User: The target is a NIPSNAP family containing protein from Streptomyces.

Target sequence: MITCVVEYTIDAAKIDAFERFAERWMTLVEEHGGTHHGYFLPAEGASDKALALFSFPSLAAYERYRELFGRHPDFVAADRIRDDSGCVLRYERTFMRPLLPRRD

Starting nanobody, numbered sequentially: QVQLVESGGGLVQAGGSLRLSCAASGYLSDLERVGWYRQAPGKERELVAGIYTGSGITYYADSVKGRFTISRDNAKNTVYLQMNSLKPEDTAVYYCAARGLGRISTLYWGQGTQVTVSS

This is the structural model for those sequences.
Amino acid sequence: MITCVVEYTIDAAKIDAFERFAERWMTLVEEHGGTHHGYFLPAEGASDKALALFSFPSLAAYERYRELFGRHPDFVAADRIRDDSGCVLRYERTFMRPLLPRRD
Amino acid sequence: QVQLVESGGGLVQAGGSLRLSCAASGYLSDLERVGWYRQAPGKERELVAGIYTGSGITYYADSVKGRFTISRDNAKNTVYLQMNSLKPEDTAVYYCAARGLGRISTLYWGQGTQVTVSS
Repeated sequence: MITCVVEYTIDAAKIDAFERFAERWMTLVEEHGGTHHGYFLPAEGASDKALALFSFPSLAAYERYRELFGRHPDFVAADRIRDDSGCVLRYERTFMRPLLPRRD
Repeated sequence: QVQLVESGGGLVQAGGSLRLSCAASGYLSDLERVGWYRQAPGKERELVAGIYTGSGITYYADSVKGRFTISRDNAKNTVYLQMNSLKPEDTAVYYCAARGLGRISTLYWGQGTQVTVSS
């Protein structure tokens, strides 16, 4: 299993648009082979930083999901929320191996 | 770092046409998409049109559908905005913007080109 960590720099004045974008994107990941762990929005500290975490069984599974970007209508519609508002100024993706607490 | 340079702006009569160009310093294939935005005095910047550089899928603001066409030439690393049936309300500074496909994606902006539509 591999986890994608996305670090966003957002326009804080457009937080409502960013939330709508995030809600759509969480659904897209779940529908297309991933598990979304949530978006983490500004609360205390910097007002322009957010995180998203989601996982796929492998990098190969992630790359198949990536093939939908800019092609599948639902992904294009979600991109429109981001791009029409300009709420995302920058993002950076990092792939990490999860080390999660044991539950047994 | 991506540099974007707009050209083709100018003064035109209502009902006329202009073609804007956005030349990228690198390959279009390294970009997620390219968009045209405009800002009229006293207004917020708004999206006009976008094109995905890989798939070629396009989208438009409702106010320009049927009048404006976005296209690309990957060999020239250039994106175009063909603007037909221009109206005075299309008067604005037009910017192209793009973000990269890589691990880091920053939204880069061109300098803008003025379009003025006279009645």

Reply: All structures and binding effects here are computed from a model of the interface, not measured.

User: Following R99K in CDR3, how does the binder compare with the starting design?

Reply: It is predicted to bind much worse. Arg99 forms a salt bridge with target Asp83 and a hydrogen bond to target Val88's backbone. Lysine keeps the charge but loses both, suggesting that arginine's broad, branched tip matters.

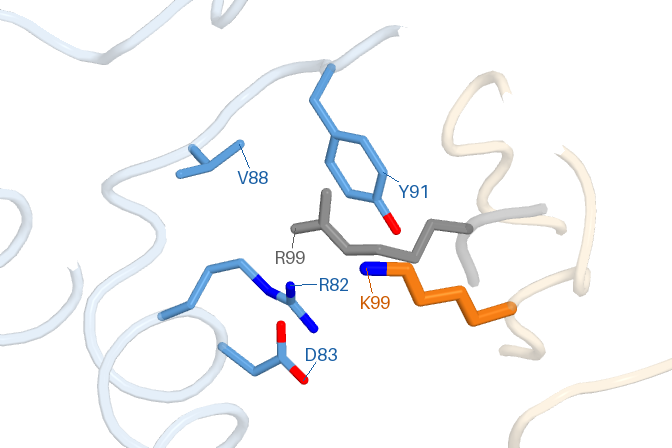
R99K near target Arg82, Asp83, Val88 and Tyr91, with the old side chain gray, the new orange and target residues blue. Dashes in these pictures mark polar contacts in a single prediction; a bond that most other predictions lack is treated as absent in the text.

User: What is the expected outcome of L101P, also in CDR3?

Reply: Binding is likely impaired. Leucine and proline both only graze target Arg66, but binder Glu32 loses its salt bridge to target Arg82. Proline may restrict the loop.

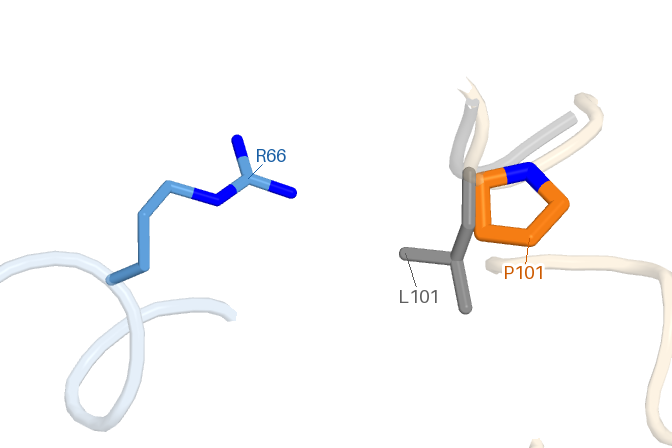
L101P beside target Arg66.

User: Would L101G with S105W make binding worse or better?

Reply: Better, the model predicts, so this candidate becomes the baseline. Gly101's backbone hydrogen-bonds to target Arg66. Trp105 keeps serine's backbone pairing with target Tyr91 and also lies against target Arg82, Val88, Leu89 and Arg90. Either substitution could be responsible.

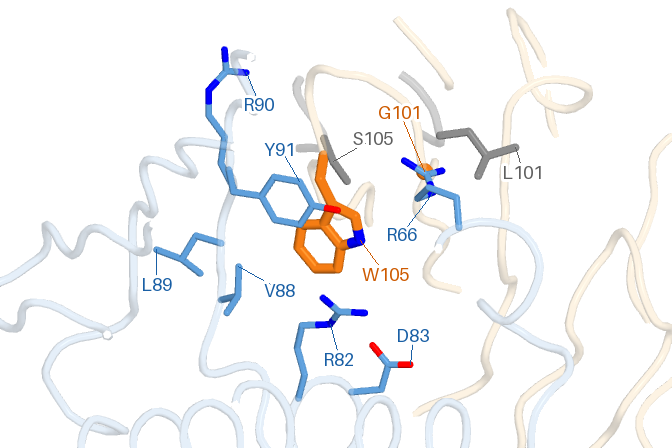
L101G and S105W with target Arg66, Arg82 and Val88 through Tyr91.

User: Does the R103P variant bind less or more avidly?

Reply: Far less avidly, by prediction. Proline retains a backbone hydrogen bond with target Arg93 but gives up the salt bridge to target Glu92, which probably helps anchor CDR3.

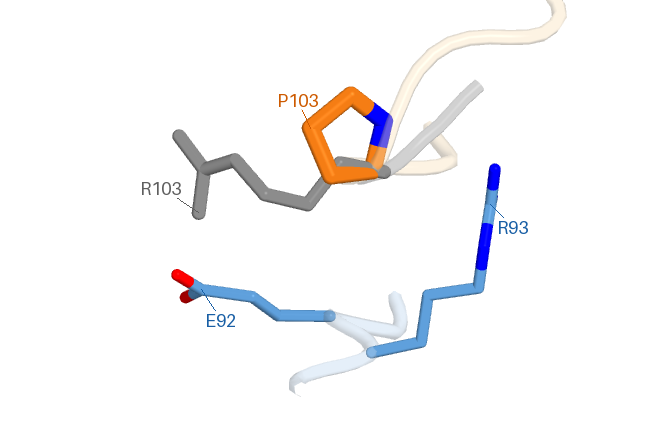
R103P beside target Glu92 and Arg93.

User: With Y52H and G54S in CDR2, is the binder stronger or weaker?

Reply: Much weaker, as modelled. Tyr52 rests against target Gly70, Val76 and Asp79, hydrogen-bonding to the last. The shorter histidine loses that bond and the Val76 contact, while Ser54 loses glycine's faint touch on target Arg71. Their effects cannot be separated.

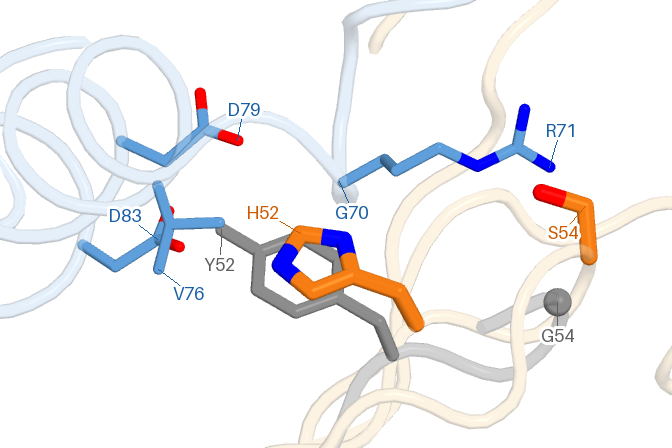
Y52H and G54S near target Gly70, Arg71, Val76 and Asp79.

User: Do Y52A and T106V together strengthen, weaken or preserve binding?

Reply: They greatly weaken predicted binding, and the model cannot place the binder reliably. Losing Tyr52's ring and hydroxyl is a plausible cause, but the change at CDR3's Thr106, which brushes target Leu89 and Arg90, may contribute.

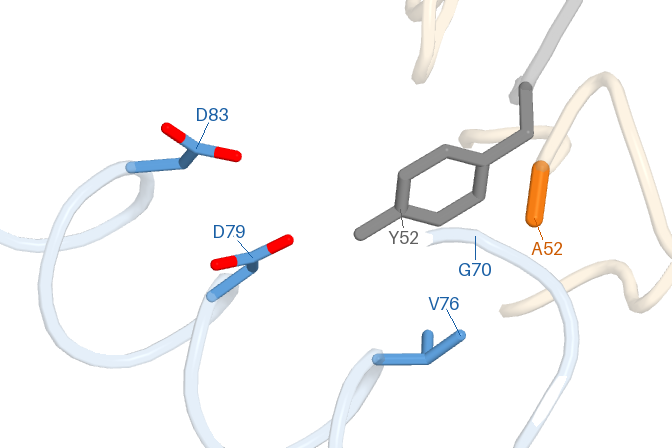
Y52A with target Gly70, Val76 and Asp79.

User: How does G100D in CDR3 compare with the baseline?

Reply: It is predicted to bind worse. Neither residue holds a steady target contact, yet binder Arg33, Leu47 and Tyr59 lose contacts with target Asp83 and Asp84. The effect seems indirect, perhaps through loop shape.

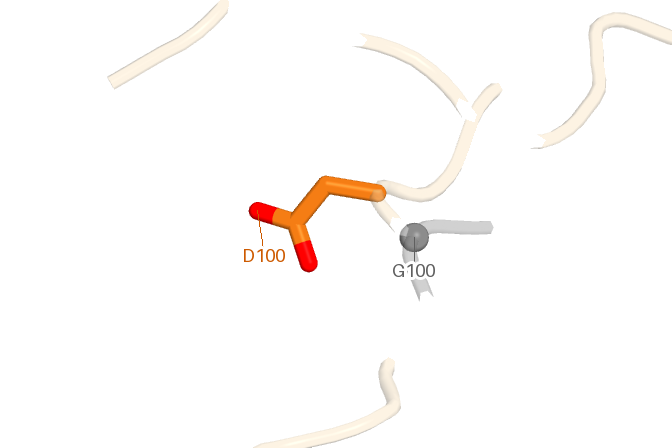
G100D, with no target residue close enough to draw.

User: What should I expect from W105M?

Reply: Binding is likely improved, and this becomes the baseline. Methionine gives up target Arg82, Leu89 and Arg90 but stays against Val88 and Tyr91. Binder Gly102 and Leu107 gain backbone hydrogen bonds to target Tyr91 and Leu89, respectively. A slimmer hydrophobic side chain may let CDR3 settle along this strand.

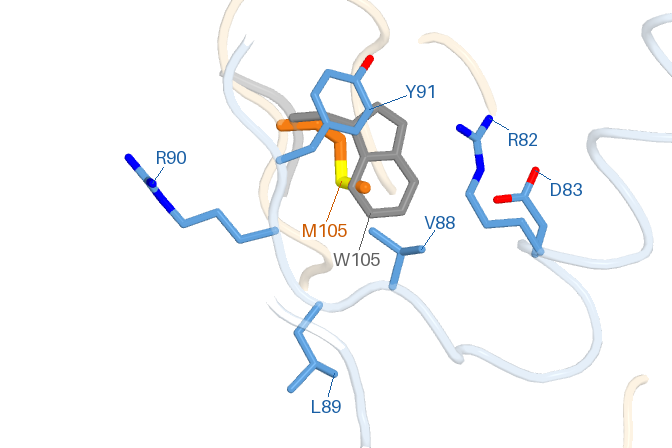
W105M with target Arg82 and Val88 through Tyr91.

User: Would Y59G in CDR2 help or hurt?

Reply: It is expected to hurt. Tyrosine lies against target Arg80, which glycine scarcely reaches, and binder Gly102 loses its bond to target Tyr91.

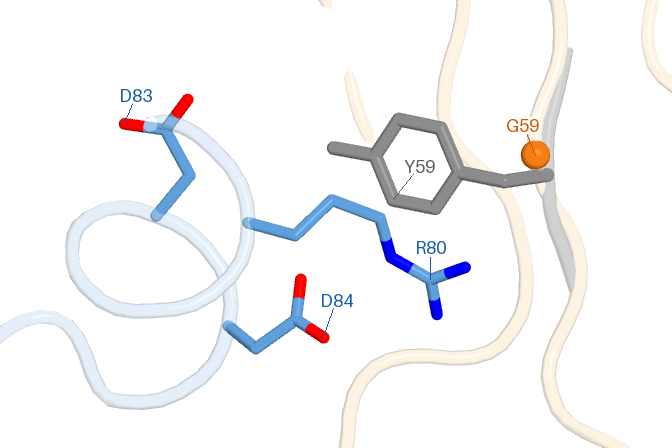
Y59G near target Arg80, Asp83 and Asp84.

User: Is binding more or less avid with R103N and L107I?

Reply: Far less avid in the prediction. Asn103 stays with target Arg93 but has no charge to pair with Glu92. Ile107 loses leucine's contacts with target Gly86 and Leu89, including the backbone bond. Both losses could matter.

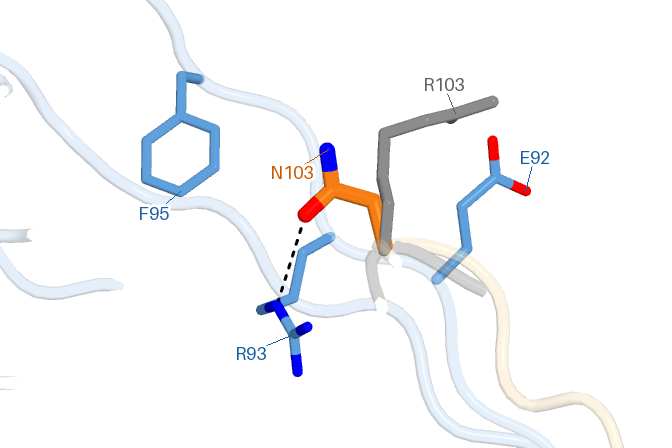
R103N near target Glu92, Arg93 and Phe95.

User: Would you call Y59S a stronger or weaker binder?

Reply: Weaker, as computed. Serine still touches target Arg80, but binder Gly102's bond to target Tyr91 again disappears. Tyrosine's broad ring may support the pose in a way small residues cannot.

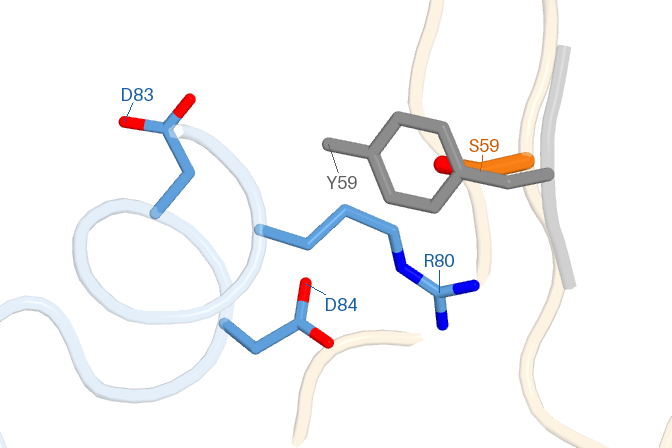
Y59S near target Arg80, Asp83 and Asp84.

User: What is your best estimate for T106P?

Reply: It greatly weakens binding by this estimate, leaving no dependable pose. Thr106 only skims target Leu89 and Arg90, but both its neighbours pair with the target's backbone. Proline may distort that stretch.

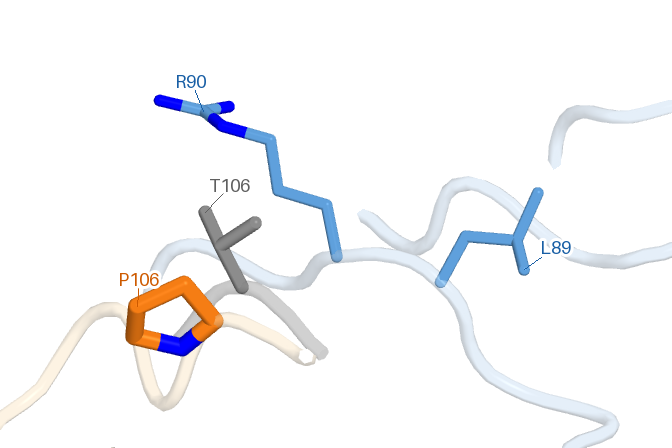
T106P laid onto the baseline's pose, beside target Leu89 and Arg90.

User: How does the binder compare after R33Y in CDR1?

Reply: It is predicted to bind comparably, and the baseline stays. Tyrosine still touches target Asp83 but loses arginine's salt bridge and hydrogen bond. Binder Tyr52 shifts its hydrogen bond from target Asp79 to Asp83, and binder Tyr59 gains one to target Asp84, possibly compensating.

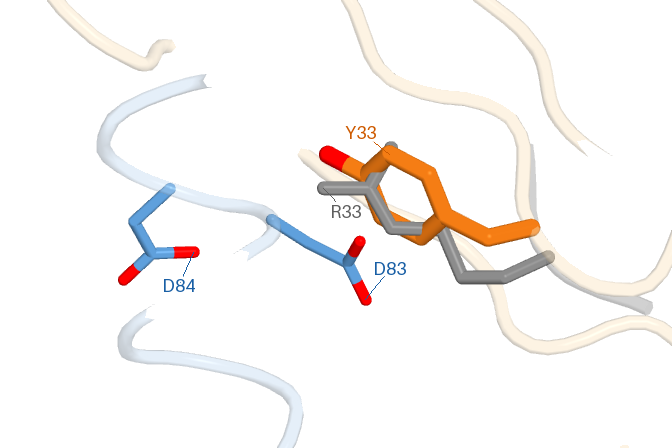
R33Y beside target Asp83 and Asp84.

User: What outcome is expected for Y59Q with R103W?

Reply: Binding is likely impaired. Gln59 still meets target Arg80 and Trp103 still meets target Arg93, but the salt bridge to target Glu92 goes, as does binder Gly102's bond to target Tyr91. Either substitution may be responsible.

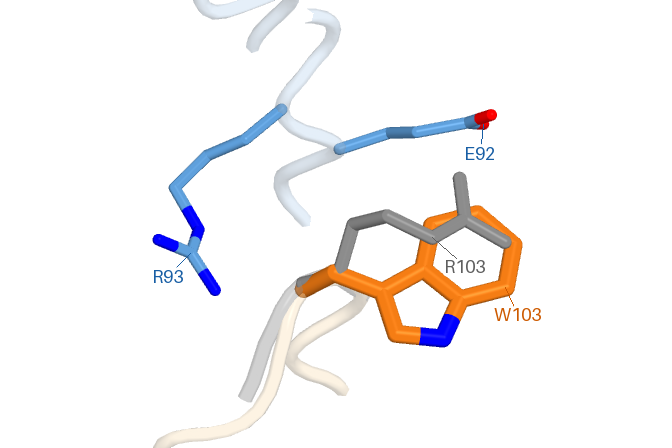
R103W beside target Glu92 and Arg93.

User: Would G101E make binding worse or better?

Reply: Better, by prediction, making this the baseline. Glutamate keeps glycine's backbone bond to target Arg66, though not the one to Arg93. It adds contact with target Phe69, a salt bridge to Arg82 and a hydrogen bond to Tyr91. These gains apparently outweigh the like charge of nearby target Asp79.

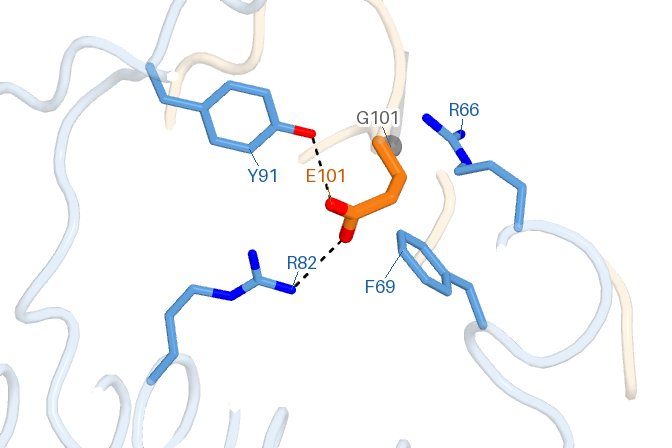
G101E among target Arg66, Phe69, Arg82 and Tyr91.

User: Does G102V with T106I bind less or more avidly?

Reply: Much less avidly, the model suggests. Val102's backbone bonds to target Arg93 instead of Tyr91, and Ile106 makes no lasting contact. Framework Tyr37 also lets go of target Asp83 and Asp84. Neither substitution is tested alone here.

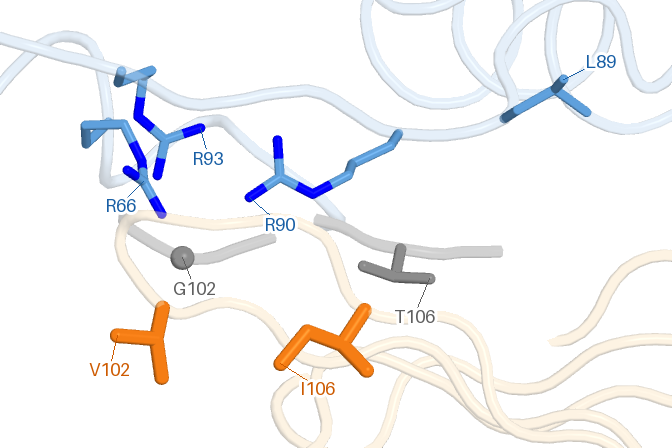
G102V and T106I near target Arg66, Leu89, Arg90 and Arg93.

User: With R33K and M105E, is the result stronger or weaker?

Reply: Far weaker, as predicted. Lys33 forms salt bridges with target Asp79 and Asp83, and Glu105 forms one with target Arg93. However, position 105 leaves target Val88, and binder Glu101 loses its bond to target Arg66. The new charge pairs may not repay those losses, though neither substitution is isolated.

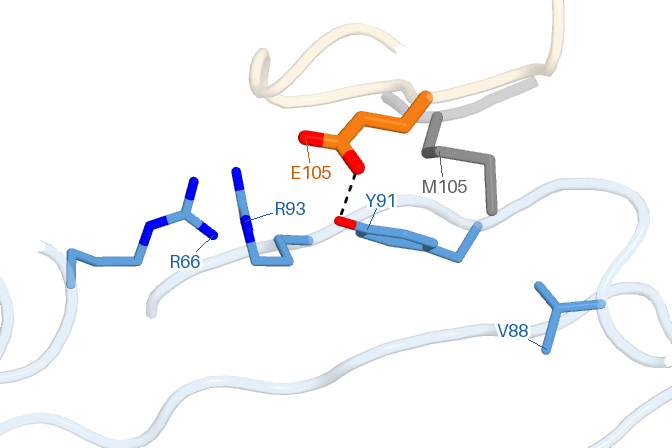
M105E among target Arg66, Val88, Tyr91 and Arg93.

User: Does G102S strengthen, weaken or preserve binding?

Reply: It weakens binding greatly, by this estimate. As with valine, the backbone bond moves from target Tyr91 to Arg93, and binder Tyr37 loses target Asp84. The loop may need a shape that glycine adopts most easily.

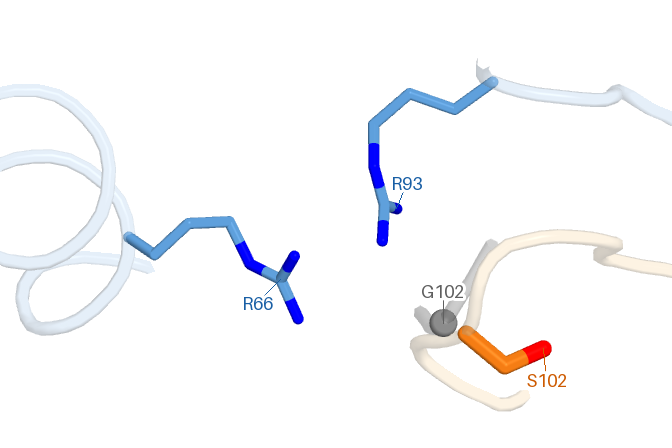
G102S near target Arg66 and Arg93.

User: How does R99K compare on the current baseline?

Reply: It is predicted to bind much worse. Arg99 now forms salt bridges with both target Asp79 and Asp83. Lysine loses both and hydrogen-bonds to target Tyr91 instead, so positive charge alone again seems insufficient.

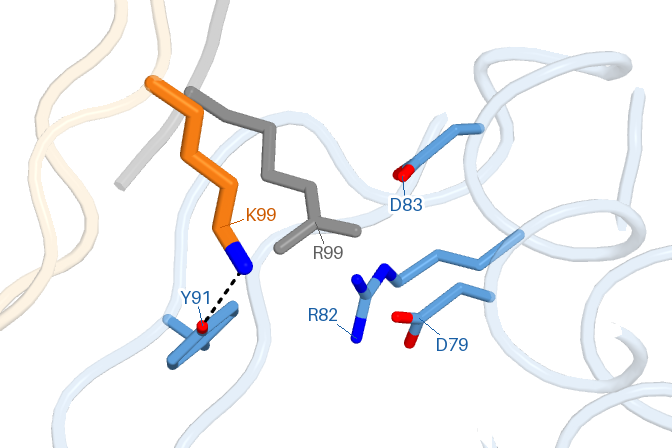
R99K among target Asp79, Arg82, Asp83 and Tyr91.

User: Which design is best overall, and what does this target want?

Reply: The best carries L101E and S105M relative to the start. Its predicted binding is far better, with a confidently modelled interface.

Final sequence: QVQLVESGGGLVQAGGSLRLSCAASGYLSDLERVGWYRQAPGKERELVAGIYTGSGITYYADSVKGRFTISRDNAKNTVYLQMNSLKPEDTAVYYCAARGEGRIMTLYWGQGTQVTVSS

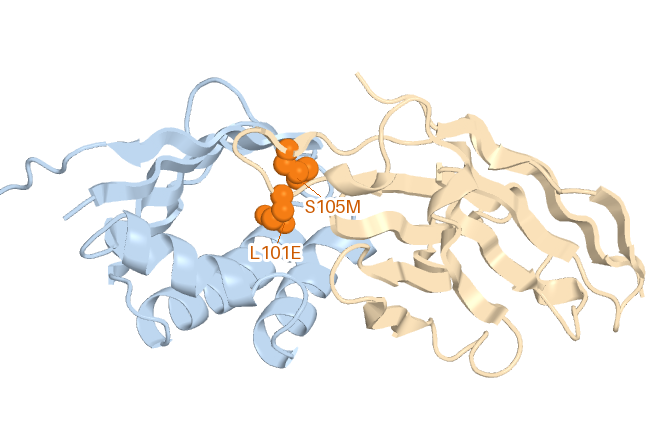
The final complex, with the target pale blue, the binder pale orange and side chains that differ from the start as orange spheres.

The predictions favor a CDR3 that pairs its backbone with the target strand from Leu89 to Arg93. Along it, they favor hydrophobic Met105 against target Val88 and Tyr91, and probably Leu107 against target Leu89. Charges work best in specific places: binder Arg99 at target Asp79 and Asp83, Glu101 at target Arg82, and Arg103 at target Glu92.

On the target's helical surface, the predictions favor binder Tyr59 against Arg80 and, less certainly, Tyr52 against Val76 and Asp79. Binder position 33 tolerates arginine or tyrosine.

They argue against lysine at binder position 99, small residues at 59, proline at 101, 103 or 106, and replacing Gly100 or Gly102, which probably preserve the loop's shape.